Client: How does a binder get hold of a sheet where greasy side chains lie among acidic ones, with more acids in the loops nearby? That is the problem on wall-associated kinase 3-like protein from Zymobacter palmae.

The target: MQDIHRFEATSVSCFSENGVDIIGLSDDDQEPEHFVVLMQMREDGIPGEQSIEMQTEATGRPVTEGFTAVRLARHHMEVALTEKWQELLGYGTIEVTLPERHEHQLLAQYLHLCLDNTAIELTIDN

The starting 66-residue minibinder: QNKRFLLILKQAMVSMKKIKLRRIFVKLLEEADDDDAEELIDDFRNAMEEIEEEEKEAEEEAKEAQ

Predicted structure:
Amino acid sequence: MQDIHRFEATSVSCFSENGVDIIGLSDDDQEPEHFVVLMQMREDGIPGEQSIEMQTEATGRPVTEGFTAVRLARHHMEVALTEKWQELLGYGTIEVTLPERHEHQLLAQYLHLCLDNTAIELTIDN
Amino acid sequence: QNKRFLLILKQAMVSMKKIKLRRIFVKLLEEADDDDAEELIDDFRNAMEEIEEEEKEAEEEAKEAQ
């Protein structure tokens, strides 16, 4: 099933805290109705143990094995869900329209920080 | 009060840390002998308590931001 869940982000957040790199996109930073959070924990003590997690309004909590690919374009970001989560949620892609003004280069940097050296495919358009 | 998404982000971060700590603990415990297992259990309890303190801090920060 290739249905698409679409929303428009007004908030794009990228930051690192306590060893976690985090990317958050939401339609409202005061009362979010739709959002995507992608995060990676840097683990110094266990080589090769990396875990990419995703949270949306539909998952309720951070989950592993949530997505297989991210594409960043100039005005939107796409997250391709795993087959498991596609079956649970009823759509295979989350497409987020980015606000006209946002820290696009920082978002690209954080996608690399979170996803490089993982099995998740990252495509950044110019 | 106008920081609800920040609270969501902070809570997701804490939840991720708990999940990863549990996974690491299980992996290490599977390979441990009896003496190492007791030390791992103590380390896990201490690490979990530290994460719970971070959770309390994040809740306070979200409430104070306005």

Consultant: It has to cover nonpolar surface without leaving charged groups cut off from both water and partners. Every structure and outcome we discuss is computed, not measured.

Client: Binder K20 rests against target M41, E43 and S51. What happens to predicted affinity with K20->Y?

Consultant: It holds about steady, so the starting design remains the current lead. Tyrosine meets the same residues, apparently offering little here that lysine's carbon chain doesn't.

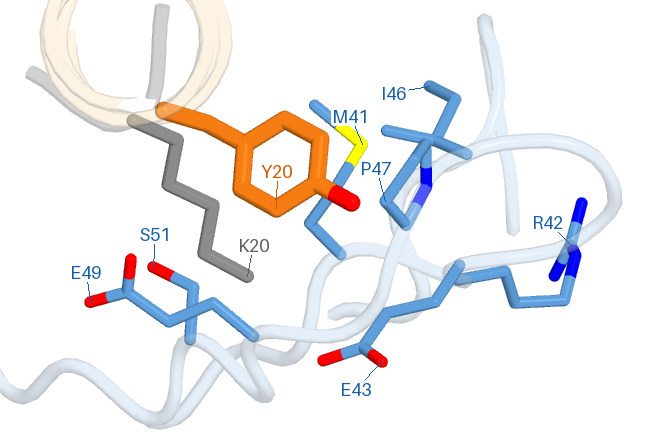
K20->Y, with the old side chain gray, the new one orange, and target residues including M41, E43 and S51 blue. Only one of the repeated predictions is pictured each time, with dashes for its possible hydrogen bonds; a bond that most other predictions lack is treated as absent in the text.

Client: Binder K3, in a loop, only grazes target D29. Would K3->T tighten or loosen the grip?

Consultant: Tighten it, by prediction, and this candidate takes the lead. T3 settles against target D29 and Q30, while binder L6 picks up target F15. A short, branched side chain may fit this loop better than a flexible lysine.

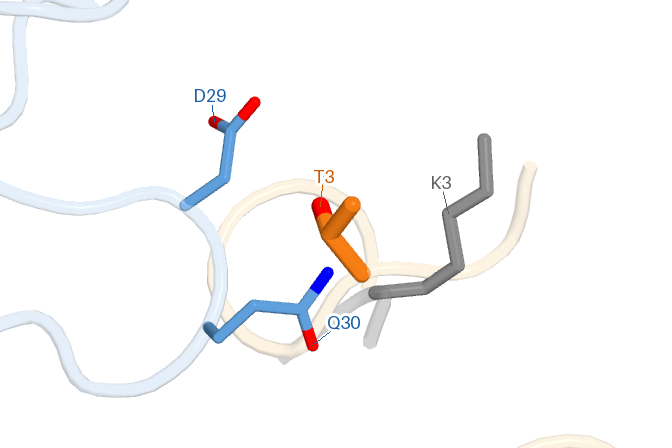
K3->T beside target D29 and Q30.

Client: On the binder's first helix, M16 touches target V20, M39, Q40, M41, S51 and E53, K20 touches M41 and S51, and I24 touches I46. How does a candidate with M16->Y, K20->Y and I24->L compare with the current lead?

Consultant: It is predicted to bind more tightly, and all three substitutions carry forward. Y16 keeps most of methionine's packing, reaches target P62 and hydrogen-bonds to the target backbone at M41 and S51. Y20 adds target I46, which L24 also touches. A ring with a polar tip plausibly suits position 16, though the gain belongs to the set.

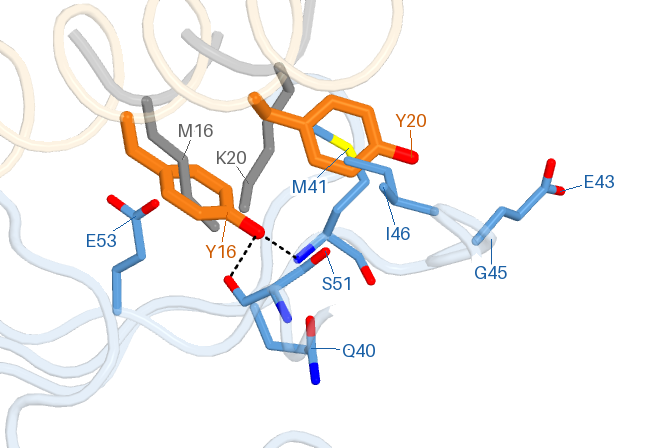
M16->Y and K20->Y among target M41, I46, S51 and E53.

Client: Farther along that helix, K27 leans on target I46. What does K27->Y do to affinity?

Consultant: Predicted affinity falls, so the current lead stands. Y27 touches target I46 and P47, and binder Y20 gains a hydrogen bond to the backbone of target E43. However, Y20 loses target S51 and binder F5 loses target P32, suggesting that the ring shifts how the helix sits.

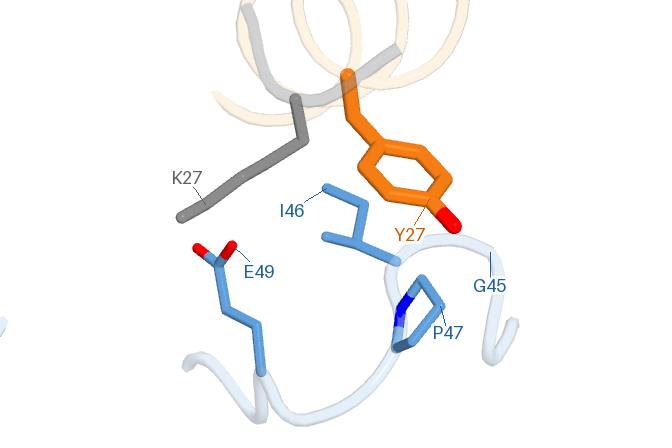
K27->Y near target I46, P47 and E49.

Client: Binder F5 nestles among target G24, L25, S26, D29, P32, F35 and V37, with a backbone hydrogen bond to D29. L6 touches target F15, and Y16 bonds to target M41 and S51. Would F5->L, L6->E and Y16->H tighten or loosen the grip?

Consultant: Loosen it greatly, the prediction says. No reliable bound arrangement emerges, so there are no new contacts to read. Shrinking two large rings and adding an acid near an acidic target could each contribute.

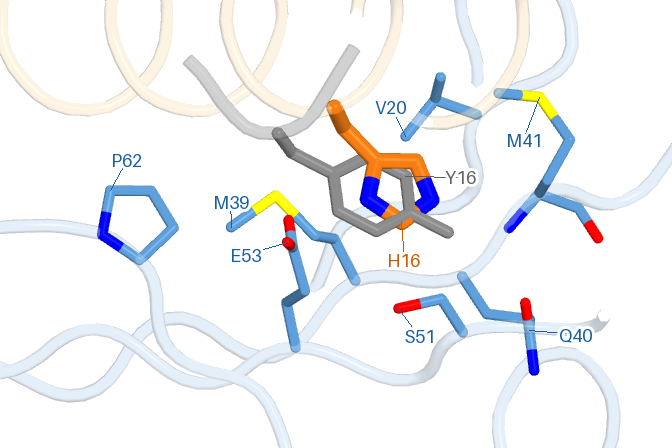
Y16->H amid target M39, M41, S51 and E53.

Client: Binder R23 touches target I46, forms salt bridges with E49 and E53, and bonds to the backbone of Q50. L24 also touches target I46. Changing both along with those two rings, how does F5->N, Y16->F, R23->Q and L24->S compare?

Consultant: It is predicted to bind far more weakly than the current lead and cannot be placed with confidence. It gives up nonpolar bulk, a hydroxyl and a positive charge together, so no single cause stands out.

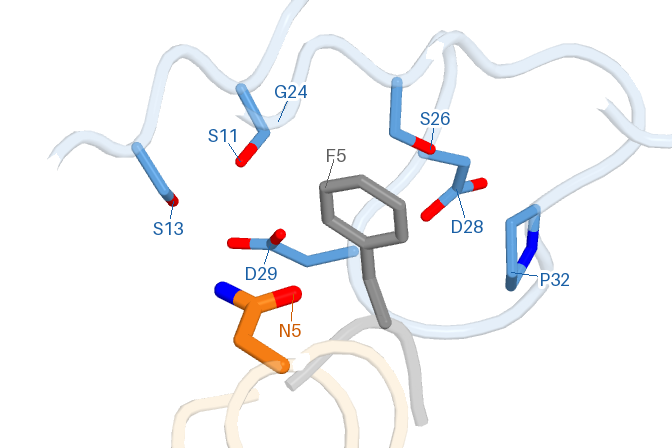
F5->N, laid onto the earlier design's pose, near target G24, S26, D29 and P32.

Client: Binder T3 sits against target D29 and Q30, and R23 pairs with target E49 and E53. What happens with T3->H and R23->N?

Consultant: Computed affinity falls. H3 only brushes its neighbours, N23 finds no lasting partner, and binder L6 and Y16 lose target F15 and P62 respectively. Asparagine is neutral and probably too short to reach the acids, though histidine may share the blame.

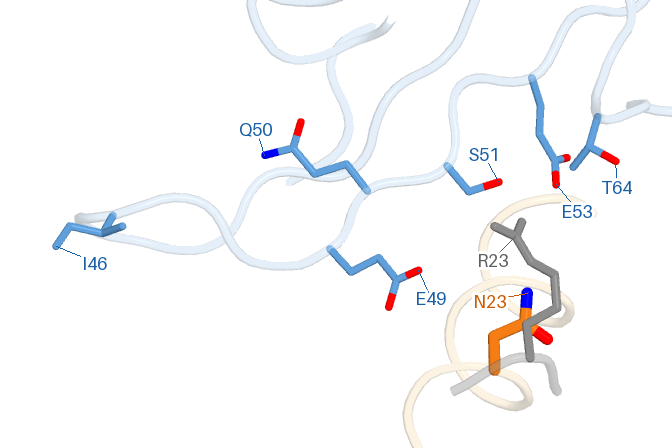
R23->N with target E49, Q50 and E53.

Client: Binder Y16 and R23 both hydrogen-bond to the target backbone. Would the conservative pair Y16->F and R23->K tighten or loosen the grip?

Consultant: Loosen it, as modelled. F16 retains most of the packing but has no hydroxyl for those bonds, and K23 merely skims target E49, S51 and T64. Lost polar contacts at either position could explain it.

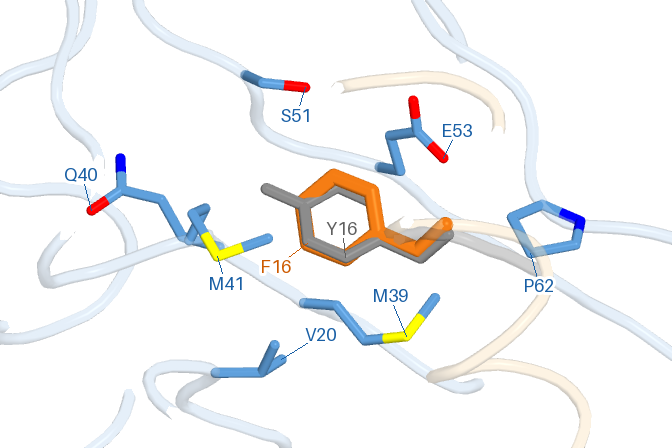
Y16->F among target M39, M41, S51 and E53.

Client: Binder I19 touches target P62, Y20 covers target M41, I46 and S51, and F5 and Y16 lie on the sheet. How does F5->H, Y16->R, I19->E and Y20->R compare with the current lead?

Consultant: Predicted binding is much weaker, with no trustworthy placement. Even on an acidic target, charged side chains probably make poor replacements for those covering nonpolar surface.

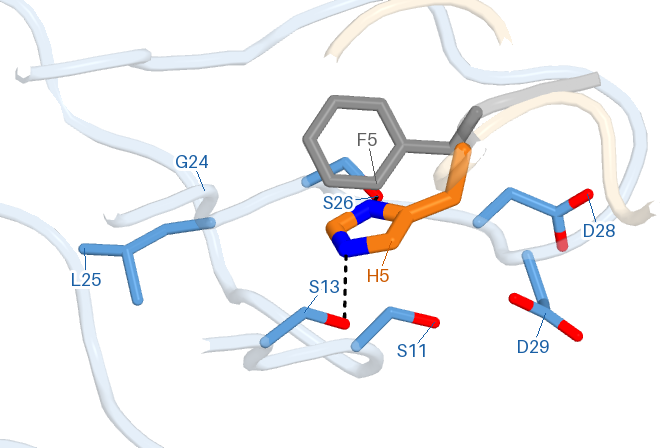
F5->H beside target G24, L25, S26 and D29.

Client: Binder R4 touches target Q30 and bonds backbone to backbone with D29, while L9 rests on target F15 and V37. What happens with R4->S and L9->F, plus Y20->R over target M41 and I46?

Consultant: Expected affinity drops steeply, and the bound geometry becomes uncertain. Crowding at position 9 is one possibility, but these substitutions can't be separated here.

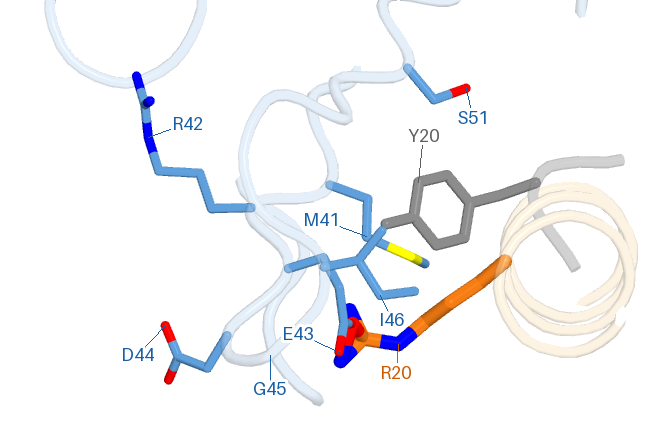
Y20->R near target M41, E43, I46 and S51.

Client: Suppose binder F5, L9 and Y20 offer those same patches similar chemistry. Would F5->Y, L9->M and Y20->F tighten or loosen the grip?

Consultant: Loosen it sharply, by prediction, leaving no convincing complex. F5 is closely surrounded and may lack room for a hydroxyl, although either accompanying substitution could matter.

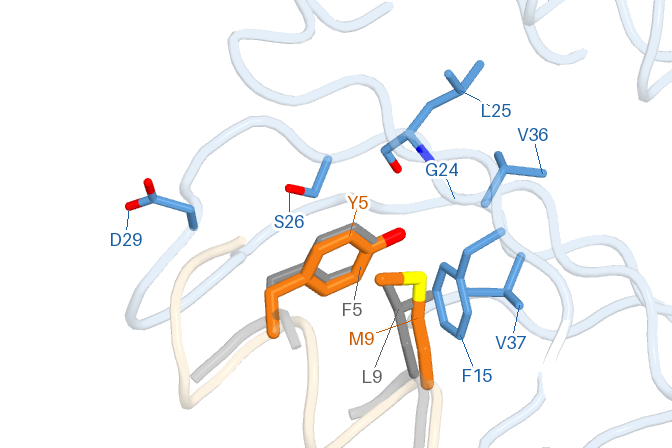
F5->Y and L9->M with target F15, G24, S26, D29 and V37.

Client: How does Y20->F alone compare, given that the tyrosine touches target M41, I46 and S51?

Consultant: It is modelled to bind more weakly than the current lead. F20 keeps target M41 and I46 but loses S51, which now hydrogen-bonds to binder R23. Lysine and tyrosine can both reach that serine, so length or a polar tip may help.

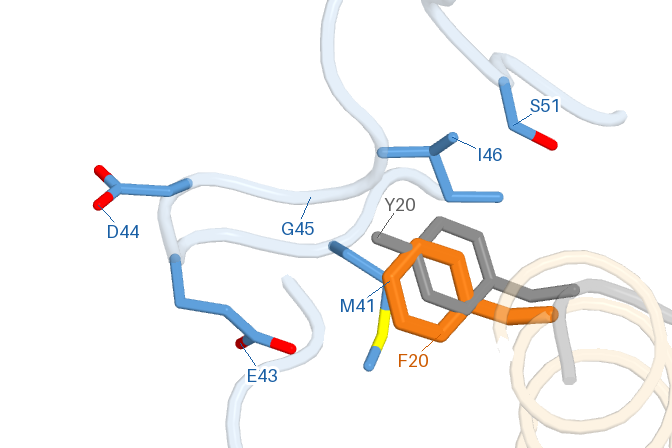
Y20->F beside target M41, I46 and S51.

Client: And what does L9->F alone do to affinity, where leucine meets target F15 and V37?

Consultant: Predicted affinity falls a long way, with no dependable docking. The space probably fits leucine but not a larger, rigid ring. This substitution could by itself account for the earlier collapse that included it.

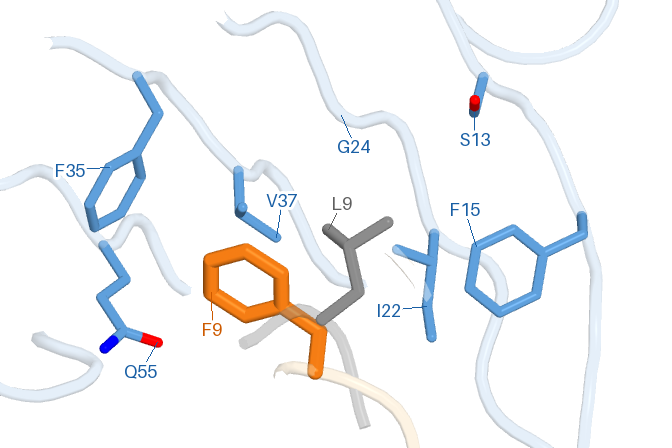
L9->F among target F15, I22, F35 and V37.

Client: Binder Q11 has no consistent target contact, and K17 touches target V20. Would Q11->L and K17->L tighten or loosen the grip?

Consultant: Tighten it, in the prediction, and both join the current lead. L17 touches target N18 and V20, while L11 still has no partner. Binder K10 gains packing against target E17, though L6 and Y16 lose target F15 and P62. Leucine may improve packing or steady the helix; the contacts don't settle which.

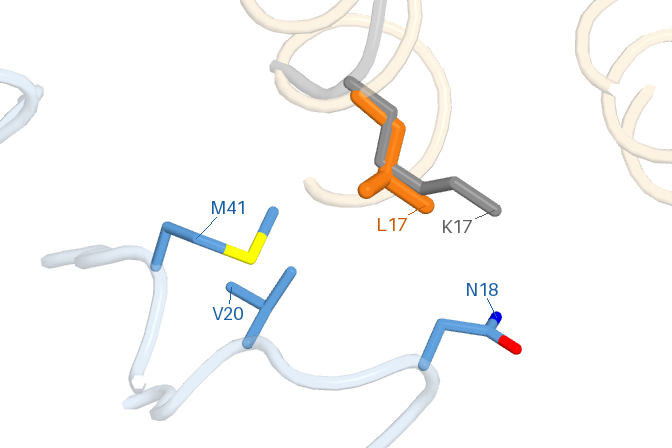
K17->L near target N18, V20 and M41.

Client: Binder R4 has its backbone bond to target D29 and its contact with Q30. How does R4->K compare?

Consultant: It is expected to bind about as well as the current lead, so R4 stays. K4 keeps both interactions, touches target P32 and forms a salt bridge with E31. That bridge may barely repay the cost of displacing water, and the backbone bond is available to either residue.

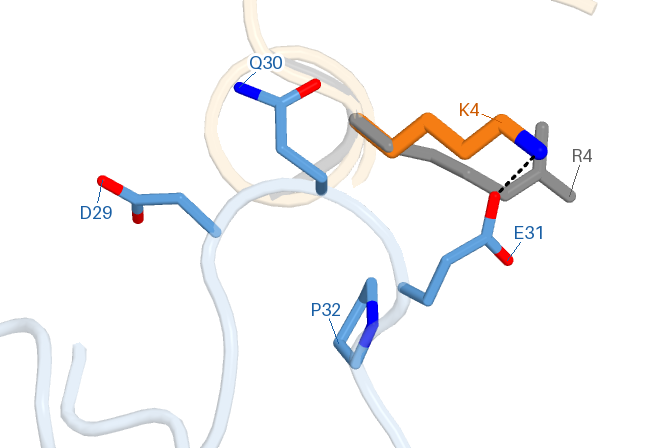
R4->K alongside target D29, Q30, E31 and P32.

Client: Binder S15 lies against target P62. What happens with S15->R?

Consultant: Computed affinity rises, and R15 is kept. It still touches target P62, while binder K27 gains packing against target E49. Extra positive charge may suit this acidic target, but no new salt bridge appears to explain the gain.

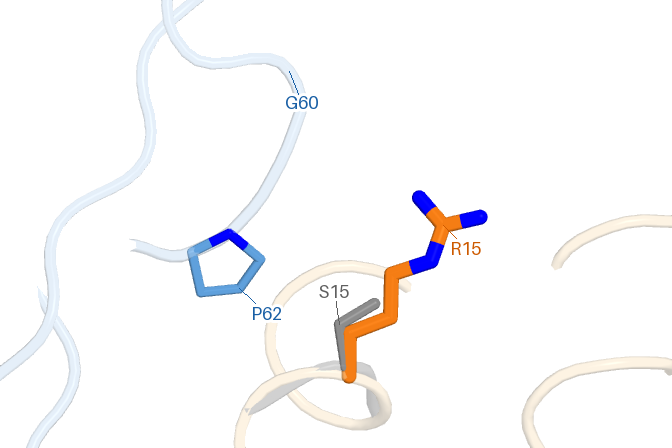
S15->R beside target G60 and P62.

Client: Binder M13 touches target E17, N18, V20 and I22, and L17 touches N18 and V20. Binder R23 and K27 both contact target I46 and pair with E49, and R23 also bonds to Q50 and S51. Would M13->N, L17->R, R23->K and K27->Y tighten or loosen the grip?

Consultant: Tighten it, as predicted, making this the current lead. N13 bonds to the backbone of target E17 and touches I22, and R17 retains leucine's partners. K23 bonds to the backbone of target Q50 and pairs with E53, while Y27 covers target I46 and P47. Binder I19 gains target P62, but K10 loses target E17. The new polar contacts may outweigh the losses. K27->Y was unfavourable alone and R23->K belonged to a losing pair, so either their surroundings matter or the other substitutions compensate.

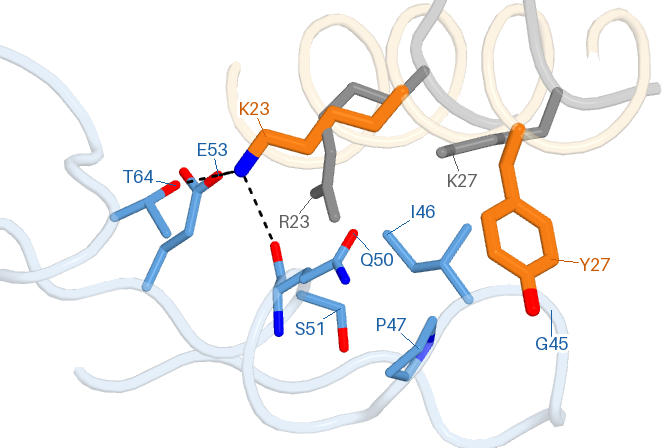
R23->K and K27->Y with target I46, P47, Q50 and E53.

Client: Which design comes out best overall?

Consultant: That one, with a confidently modelled interface and far better predicted binding than the start. It carries K3->T, Q11->L, M13->N, S15->R, M16->Y, K17->R, K20->Y, R23->K, I24->L and K27->Y.

Its sequence: QNTRFLLILKLANVRYRKIYLRKLFVYLLEEADDDDAEELIDDFRNAMEEIEEEEKEAEEEAKEAQ

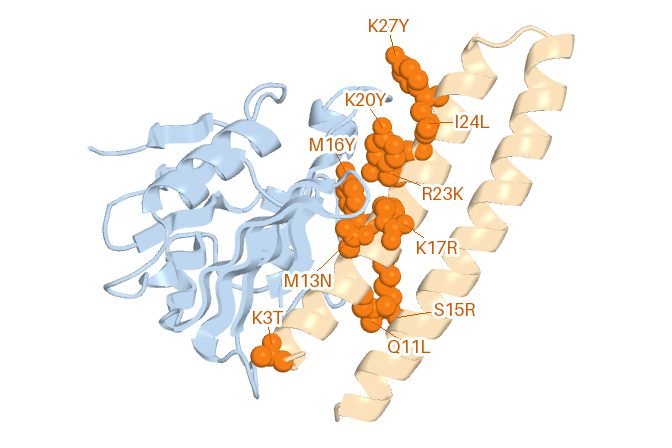
The final complex, target pale blue and binder pale orange, with side chains that differ from the start as orange spheres.

Client: So what does this target want from a binder?

Consultant: The predictions favour a helix with closely fitted nonpolar side chains and polar groups that reach the target's backbone. Binder positions 5, 9, 16 and 20 appear to carry the interface. Phenylalanine suits 5, beside target F35 and V37, although its replacements all come with other substitutions. Leucine suits 9, over target F15. Tyrosine suits 16, where it both packs and hydrogen-bonds, and it beats phenylalanine at 20.

Around that core, they favour threonine at 3, arginine at 15 and probably a long, positive side chain at 23 facing the target's acids. Position 4 accepts arginine or lysine, while N13, R17 and Y27 are supported only as part of a group. They argue against a ring at 9, stripping the tyrosine hydroxyls, or putting several small or charged residues into the core. Added contacts alone don't guarantee better predicted binding.